# Questions and answers on a nanobody against a DUF427 domain protein

## The target and the starting interface

The target is a DUF427 domain-containing protein from leotiomyceta, a large group of fungi; the chain shown may be one domain of it. The binder is a nanobody, a single antibody domain that reaches its target through three loops, CDR1 to CDR3. Residues are numbered sequentially along each chain as shown.

Target sequence: MPHVTATFNGKVIAEAEKWEYVEGNIYFPPDSVDQSVLSKSRLTTSCPWKGMASYYNINVDGKEAQDAAWYYPEPLTDKAAPIKDHVAFCR

Starting binder sequence: QVQLVESGGGLVQAGGSLRLSCAASGRTDSIKHMGWFRQAPGKEREFVAAIYRIGGSTYYADSVKGRFTISRDNAKNTVYLQMNSLKPEDTAVYYCAALDYYILITGPEYFDYWGQGTQVTVSS

This is the structural model for those sequences.
């Protein structure tokens, strides 16, 4: 399983040796993500089998990416359980 | 549309050096990151290095840190990969890749544009 990083504005904001891959998105384990650059957004979206996604804004050194990451705090189905609290980044 | 053209590949002895170039043409103003992946026979395409167009921040895979240097000539829309202290395990087809987004995720499926690749062979 290849090592994967996410970077924004010159900083590594997530880095994982193990991750989940769902519908073309890499889902980073919560302990692999730099929580200090994340702030909760009010945005939520709904998926019929994954459940409600909550969103983060990312802020690094004064640069902000709004609604640029999401996670599922309460997966709706057992199939979605592996990505609970994992963080995926918008494209 | 963006076109990426690699050059500079070839055969080199272990411990040697090569410099790869990738020239971008077409609608290049939207490109945020340019970089390199490589693929050895029977292996998945893996991230090597990338550079952010604005400010020039660089990122490297652990396996190449300290040996490879990515750089950019903004006037020519060209990126370079200086590969020093080459090892046989560096043997691969090297692909230039470009990404029109400010968050860089090192998975190849996240990159928008790809070159045709250039072969690098490091003999023992």
């Amino acid at each position: 399983m290849p090592h994967v990083t996410a970077t924004f504005n010159g900083k590594v904001i997530a880095e994982a040796e193990k991750w989940e891959y769902v519908e073309g998105n890499i889902y980073f384990p919560p302990d692999s993500v730099d929580q200090s650059v994340l702030s909760k957004s009010r945005l939520t979206t709904s998926c019929p089998w994954k459940g409600m996604a909550s969103y983060y804004n990312i802020n690094v050194d004064g640069k902000e990416a709004q609604d640029a990451a999401w996670y599922y705090p309460e997966p709706l189905t057992d199939k979605a359980a592996p990505i609970k609290d994992h963080v995926a980044f918008c494209r | 549309q963006v076109q990426l053209v690699e050059s500079g590949g070839g055969l080199v002895q272990a411990g040697g050096s090569l410099r790869l170039s990738c020239a971008a043409s077409g609608r290049t103003d939207s490109i945020k990151h340019m970089g390199w992946f490589r693929q050895a026979p029977g292996k998945e395409r893996e991230f090597v290095a990338a550079i952010y167009r604005i400010g020039g921040s660089t990122y490297y895979a652990d396996s190449v840190k300290g040996r490879f240097t990515i750089s950019r000539d903004n006037a020519k829309n060209t990126v370079y990969l200086q590969m020093n202290s080459l090892k046989p395990e560096d043997t691969a087809v090297y692909y230039c890749a470009a990404l029109d987004y400010y968050i860089l995720i090192t998975g190849p499926e996240y990159f928008d544009y790809w070159g045709q690749g250039t072969q690098v062979t490091v003999s023992s």

Every verdict on binding here is inferred from predicted structures, and nothing was measured.

In the starting model, CDR3 does most of the work. Binder residues L104 and T106 pair through their backbones with target residues T7 and T5, while neighboring side chains cover target residues such as A6, F8 and F89. From CDR2, Y59 rests on T7. Each candidate below is compared with the parent sequence, meaning the best design so far.

## The middle of CDR3, positions 101 to 106

Problem: A loop that pairs with a strand depends on its backbone as well as its side chains. In CDR3, the backbone of L104 hydrogen-bonds with the backbone of target T7. The candidate makes the substitution L104→P. Classify its effect on predicted binding as increased, decreased or unchanged.

Solution: Decreased, by a large margin in the predictions, so the parent sequence stays. The model finds no reliable placement for this variant, leaving its contacts unknown. Proline is rigid and lacks a backbone N–H, which probably suits it poorly to a position that bonds through its backbone.

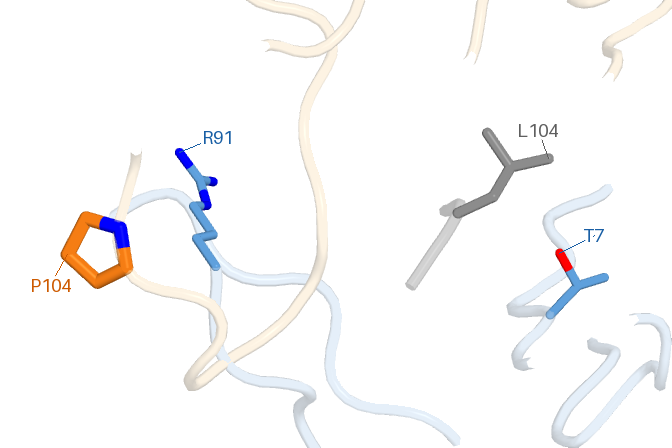
Close-up of L104→P laid onto the earlier design's pose, with the old side chain in gray, the new one in orange and target residues T7 and R91 in blue. Only one of the repeated predictions is pictured each time, with dashes for its possible hydrogen bonds; the text counts only contacts that most of the models share.

Problem: Two neighboring tyrosines face different surroundings. Y101 lies against target C90 and R91, and Y102 against target F8 and A65. The candidate combines Y101→E + Y102→W, bringing a negative charge to one site and a larger aromatic ring to the other. Is it predicted to be a tighter or a looser binder than the parent sequence?

Solution: Looser, and by a wide margin as modelled; the parent sequence is kept. Again no dependable pose emerges, so there are no new contacts to interpret. The two substitutions came together, and this result cannot say which one does the harm.

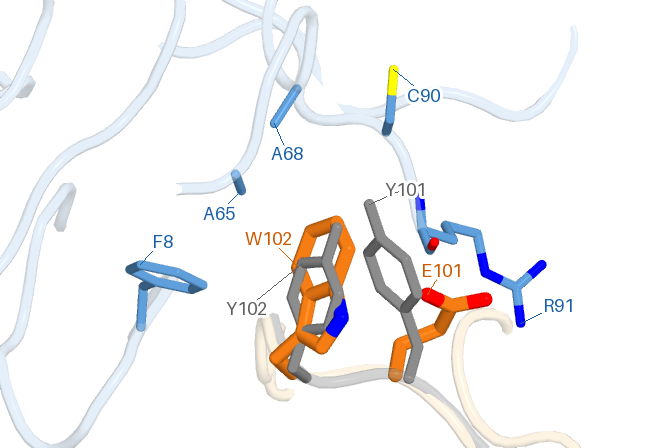
Close-up of Y101→E and Y102→W, with target residues F8, A65, A68, C90 and R91.

Problem: Position 106 bonds to the target twice over: the backbone of T106 pairs with that of target T5, and its side chain also hydrogen-bonds to the T5 backbone. The candidate joins T106→P with Y101→L, which replaces the tyrosine resting on target C90 and R91. How does the pair compare with the parent sequence?

Solution: It probably underperforms, with a large predicted loss, and is not carried forward. The model does not place the complex with confidence. Proline has no hydroxyl to replace the threonine's side-chain bond, which may contribute, but the change at 101 could matter just as much.

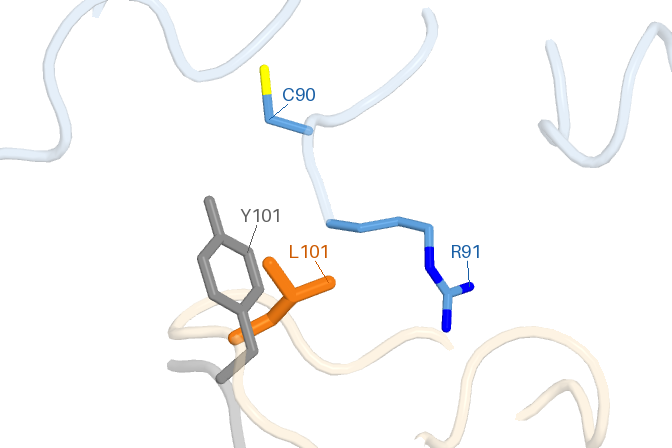
Close-up of Y101→L, with target residues C90 and R91.

Problem: A greasy patch rewards a side chain that fills it without crowding. Binder I105 sits against target A6 and F89. The candidate is I105→F, exchanging a compact aliphatic group for a larger aromatic ring. Does this push predicted affinity up or down?

Solution: Down, it seems, though less drastically than the candidates before it; I105 stays. F105 still covers A6 and F89 and adds target F28. Elsewhere, binder D112 forms a salt bridge with target R91, while Y110 loses its contact with R91. More contact does not bring a better prediction here, perhaps because the larger ring fits less comfortably.

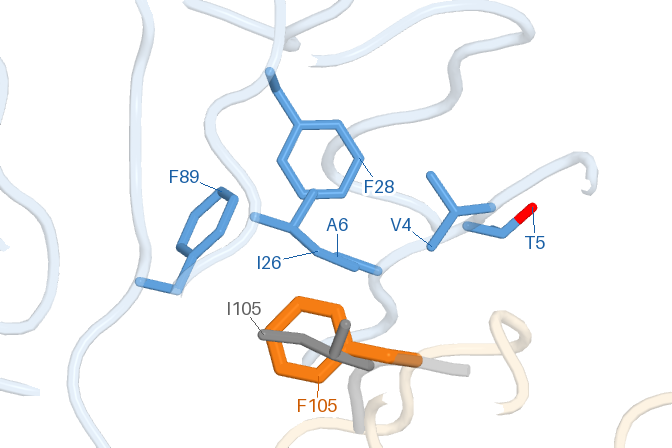
Close-up of I105→F, with target residues V4, T5, A6, I26, F28 and F89.

Problem: Position 102 combines a ring with a polar edge, beside target F8 and A65. The candidate is Y102→W alone, which keeps the aromatic character but adds bulk. Is it predicted to strengthen or weaken binding?

Solution: It is predicted to weaken it, clearly but not severely, so Y102 remains. The whole pose shifts. W102 now meets target T7, I13 and F89 and hydrogen-bonds to the backbone of C90. Around it, I103 trades F8 for A6 and F89, I105 trades A6 for I26, and Y110 leaves R91. The larger side chain may not fit the original arrangement.

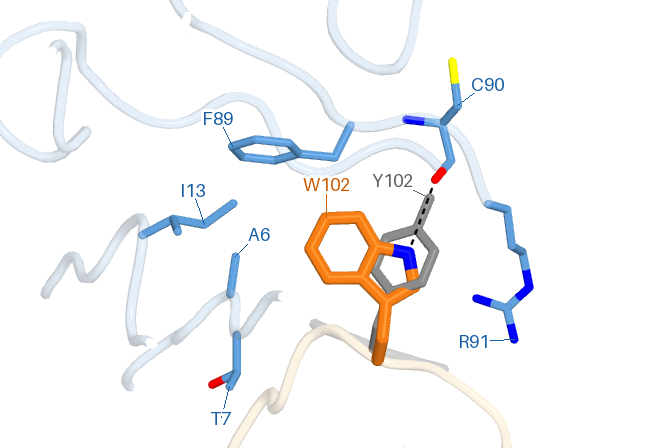
Close-up of Y102→W, with the old binder laid onto the new pose and target residues A6, T7, I13, F89, C90 and R91.

## Position 107 and its neighbors

Problem: A glycine offers flexibility but no side chain. G107 makes no steady contact with the target, although hydrophobic target residues lie close by. The candidate is G107→L. Classify the effect on predicted binding as increased, decreased or unchanged.

Solution: Increased, a plain predicted gain, and L107 joins the parent sequence. The leucine settles against target W19 and I26, and binder I103 also gains contact with F89. The likely reason is simple: a hydrophobic side chain now covers hydrophobic surface that glycine left open.

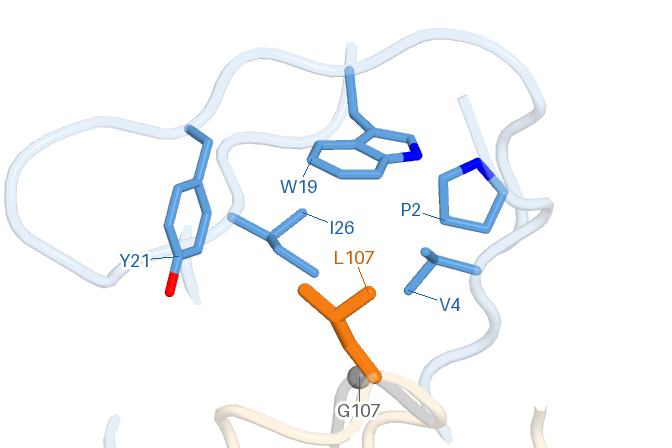
Close-up of G107→L, with target residues P2, V4, W19, Y21 and I26.

Problem: Can aliphatic side chains of similar character stand in for one another, or for a tyrosine? In the parent sequence, Y101 hydrogen-bonds to the backbone of target C90 and lies on C90 and R91, while I105 covers A6 and F89. The candidate carries Y101→I + I105→V. Is it a tighter or a looser predicted binder?

Solution: Looser, by a large predicted margin, so neither substitution is adopted. No trustworthy pose appears. Isoleucine cannot make a side-chain hydrogen bond as tyrosine can, and valine is smaller than isoleucine; either loss might matter, but the pair does not separate them.

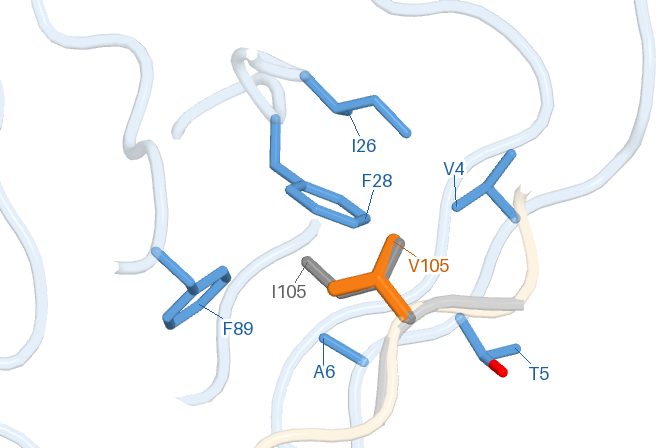
Close-up of I105→V, with target residues V4, T5, A6, I26, F28 and F89.

## CDR2 beside CDR3, positions 59 and 104

Problem: At the CDR2 edge, Y59 hydrogen-bonds to target T5 and rests on it, near where L104 pairs with the T7 backbone. The candidate combines Y59→R + L104→I, a new positive charge with a change of aliphatic shape. How does it compare with the parent sequence?

Solution: It probably underperforms by a large margin, and the parent sequence stands. Yet the modelled contacts look healthy: R59 keeps the T5 bond and adds V12, I104 keeps its backbone pairing, and binder Y52 reaches target N9. These contacts do not explain the drop, and the blame cannot be assigned to either substitution.

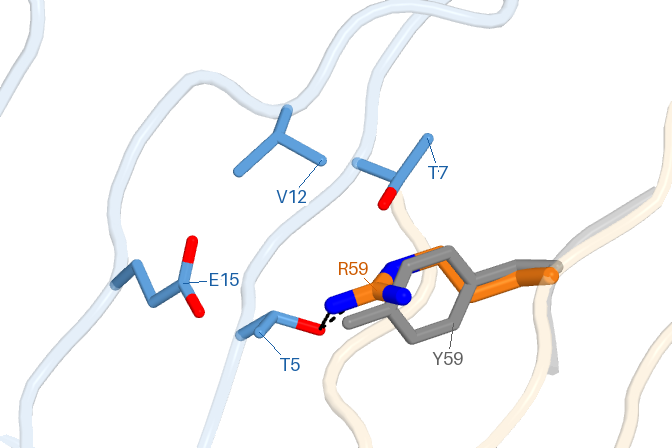
Close-up of Y59→R, with target residues T5, T7, V12 and E15.

## Positions 101 to 110 revisited

Problem: How much of a tyrosine's size does a site need? Y101 covers target C90 and R91 and hydrogen-bonds to the C90 backbone. The candidate is Y101→S, which retains a hydroxyl on a far smaller side chain. Would you expect predicted affinity to go up or down?

Solution: Down, by a plain margin, so Y101 is retained. S101 touches only R91 and loses both contacts with C90. D112 gains a salt bridge with R91, while Y102 loses A65. The small serine probably covers too little surface, and the new salt bridge does not appear to compensate.

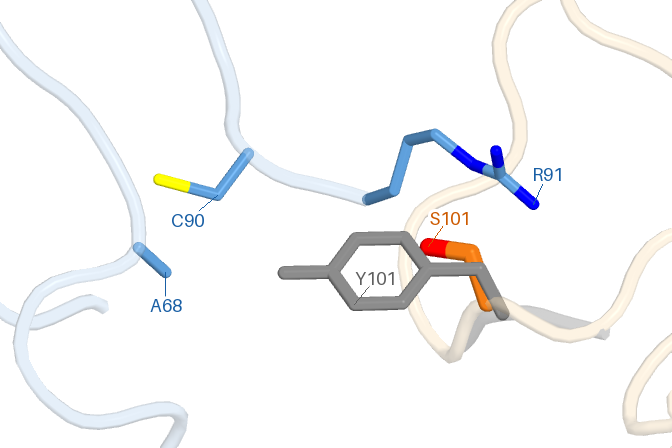
Close-up of Y101→S, with target residues A68, C90 and R91.

Problem: Near position 102 the target is mixed, with greasy F8 and A65 close to the positively charged K63. Y102 touches the first two. The candidate is Y102→E, giving up the ring for a negative charge. Is it predicted to strengthen or weaken binding?

Solution: Predicted to strengthen it, by a plain margin, and E102 enters the parent sequence. The glutamate keeps contact with F8, gives up A65 and forms a salt bridge with K63. Binder Y52 also hydrogen-bonds to K63, and L107 reaches V4. Pairing opposite charges is the likely benefit.

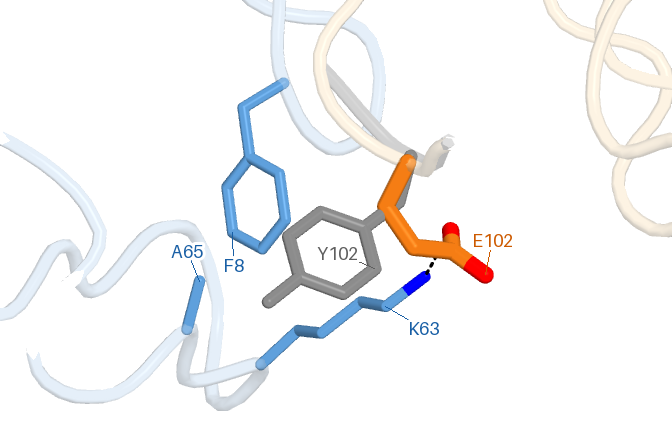
Close-up of Y102→E, with target residues F8, K63 and A65.

Problem: Can a position that bonds through its backbone also use a longer, charged side chain? L104 pairs with target T7, and farther along the loop the backbone of E109 hydrogen-bonds to target R91. The candidate is L104→R + E109→D. Classify the effect on predicted binding.

Solution: Decreased, and heavily so in the predictions; the parent sequence is unchanged. R104 keeps the backbone pairing and adds a hydrogen bond and packing on T7. D109 bonds to Y21 instead of R91, Y59 gains V12, and L107 loses V4. The contacts give no clear reason for so large a fall, and the two substitutions remain entangled.

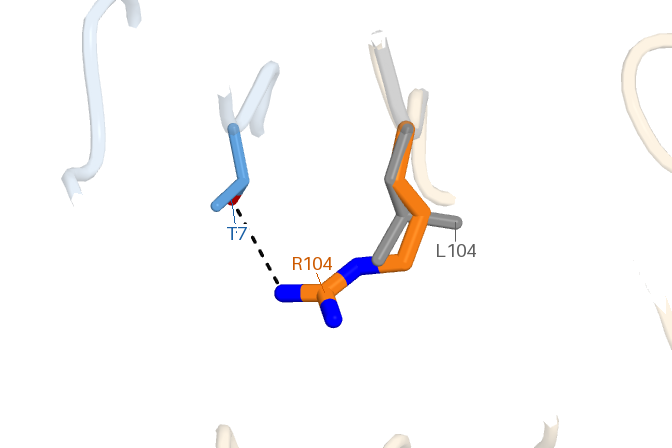
Close-up of L104→R, with target residue T7.

Problem: Two tyrosines can use both ring and hydroxyl. Y101 lies on target C90 and R91; Y110 lies on I26 and R91, with its side chain hydrogen-bonded to the I26 backbone. The candidate, Y101→V + Y110→F, removes both hydroxyls. Does the model rate it tighter or looser?

Solution: Looser, by a large predicted margin, and it is set aside. V101 touches only R91. F110 covers Y21, I26 and R91, and its backbone bonds to R91, but the side-chain bond to I26 is gone. I105 also loses F89, and E109 its backbone bond to R91. Phenylalanine cannot replace the tyrosine's hydrogen bond, a plausible part of the loss, though V101 may share the blame.

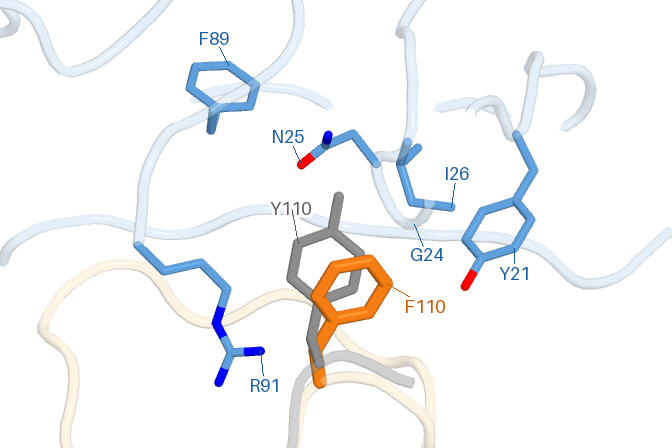
Close-up of Y110→F, with target residues Y21, G24, N25, I26, F89 and R91.

## CDR1, position 29

Problem: A residue away from the contact surface can still influence the loops around it. D29 has no steady contact with the target. The candidate is D29→F, replacing a charge with a hydrophobic ring. How does it compare with the parent sequence?

Solution: It probably matches the parent sequence, which is kept. F29 makes no steady target contact either, and the only noted gain is Y59 touching V12. A position this remote probably has little direct influence.

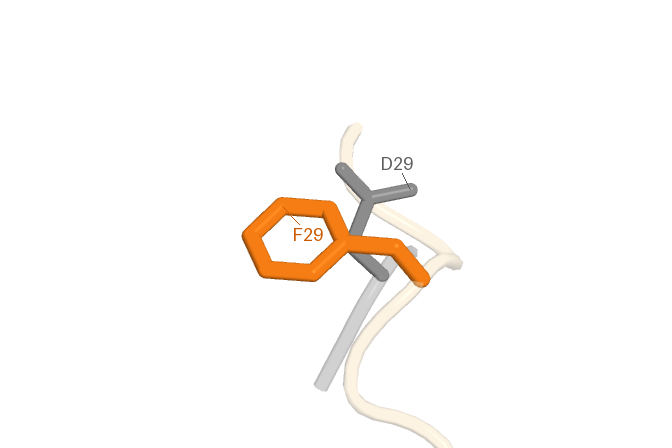
Close-up of D29→F, where no target residue is close enough to be drawn.

## Positions 101 and 107 compared again

Problem: If a tyrosine's ring is removed, can a compact polar group serve the same spot? Y101 lies on target C90 and R91. The candidate is Y101→N. Which way does predicted affinity move?

Solution: Neither direction, it seems, so the parent sequence keeps Y101. N101 hydrogen-bonds to the C90 backbone and still touches R91. That polar contact may make up for the lost ring, whereas the serine tried earlier formed no such bond.

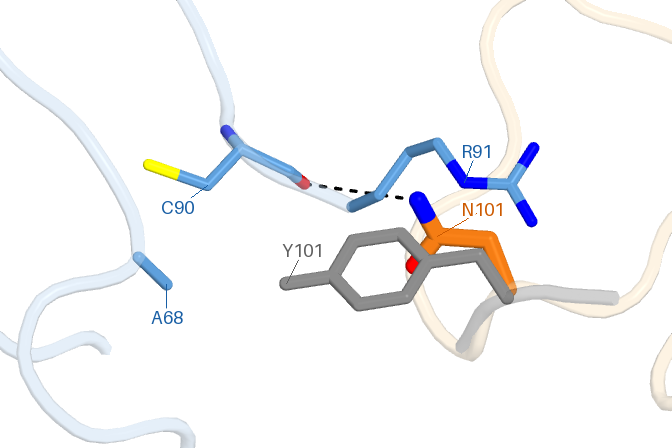
Close-up of Y101→N, with target residues A68, C90 and R91.

Problem: L107 now touches four target residues, P2, V4, W19 and I26, all largely hydrophobic. The candidate is L107→D, which puts a charge there instead. Is it predicted to strengthen or weaken binding?

Solution: Neither; predicted binding stays about the same, and L107 is retained. D107 touches only I26. The lost contacts would suggest a penalty, and the model does not show why none appears.

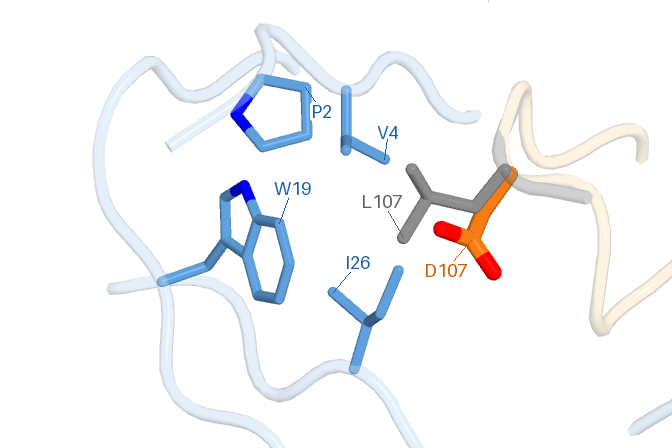
Close-up of L107→D, with target residues P2, V4, W19 and I26.

## CDR2, positions 54 and 59

Problem: The CDR2 edge holds Y59, resting on target T7, and I54, which has no steady target contact. The candidate combines I54→A + Y59→R, trimming one side chain and charging the other. Classify the effect on predicted binding.

Solution: Increased, a plain predicted gain, and both substitutions are carried forward. A54 still has no steady contact, and R59 only grazes T5, T7 and V12. L104 now also packs against T7. These modest contacts hardly account for the gain, and credit cannot be divided between the two.

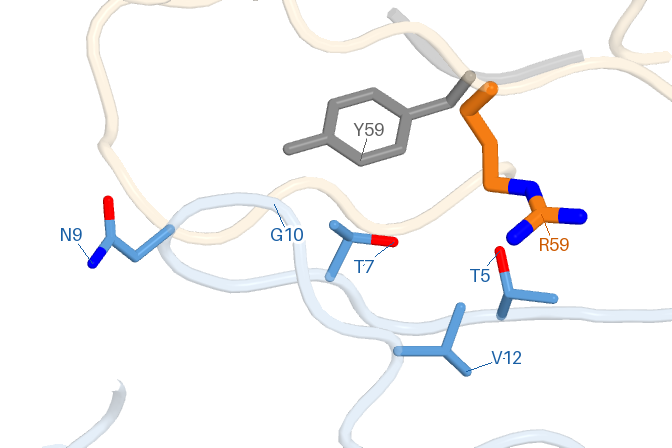
Close-up of Y59→R, with target residues T5, T7, N9, G10 and V12.

## What this target wants from a binder

The overall best is this last candidate, which carries I54→A, Y59→R, Y102→E and G107→L. It is predicted to bind far better than the starting design, with a confidently modelled interface.

Final binder sequence: QVQLVESGGGLVQAGGSLRLSCAASGRTDSIKHMGWFRQAPGKEREFVAAIYRAGGSTRYADSVKGRFTISRDNAKNTVYLQMNSLKPEDTAVYYCAALDYEILITLPEYFDYWGQGTQVTVSS

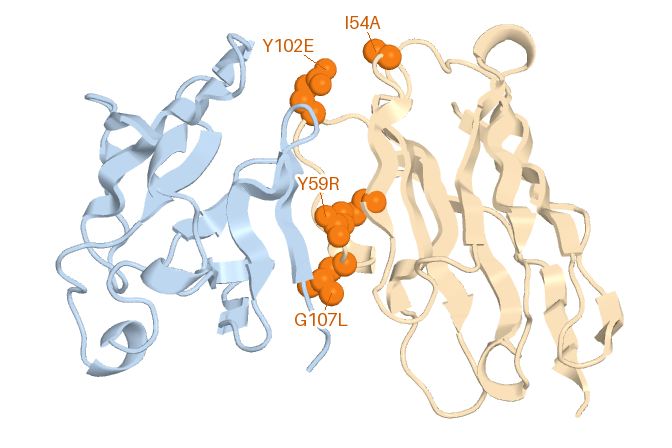
The whole final complex, with the target in pale blue, the binder in pale orange and the side chains that differ from the start shown as orange spheres.

The predictions favor a CDR3 that pairs with the target's T5 to T7 strand. Position 104 is best left as leucine: proline alone is costly, and isoleucine and arginine appear only in failing pairs even though the backbone bond survives. T106 bonds through both backbone and side chain, but its replacement was tried only alongside another change.

Greasy target surface calls for fitted aliphatic groups. I105 suits A6 and F89 better than phenylalanine does; valine was tested only in a pair. I103, never varied, covers F8 and F89. At 107, leucine improves on glycine, yet aspartate later performs about as well, so a hydrophobic residue there is helpful rather than clearly required.

Polar partners matter too. At 102, glutamate facing K63 is favored over tyrosine, and tryptophan is disfavored. At 101, tyrosine or asparagine serves C90 and R91, while serine falls short; glutamate, leucine, isoleucine and valine all appear in poor pairs, which is a caution rather than proof. Y110 is worth keeping for its bond to I26, though its one replacement was also paired.

In CDR2, A54 with R59 is favored as a set. The predictions advise against proline at 104, extra aromatic bulk at 102 or 105, and judging a design by its number of contacts alone.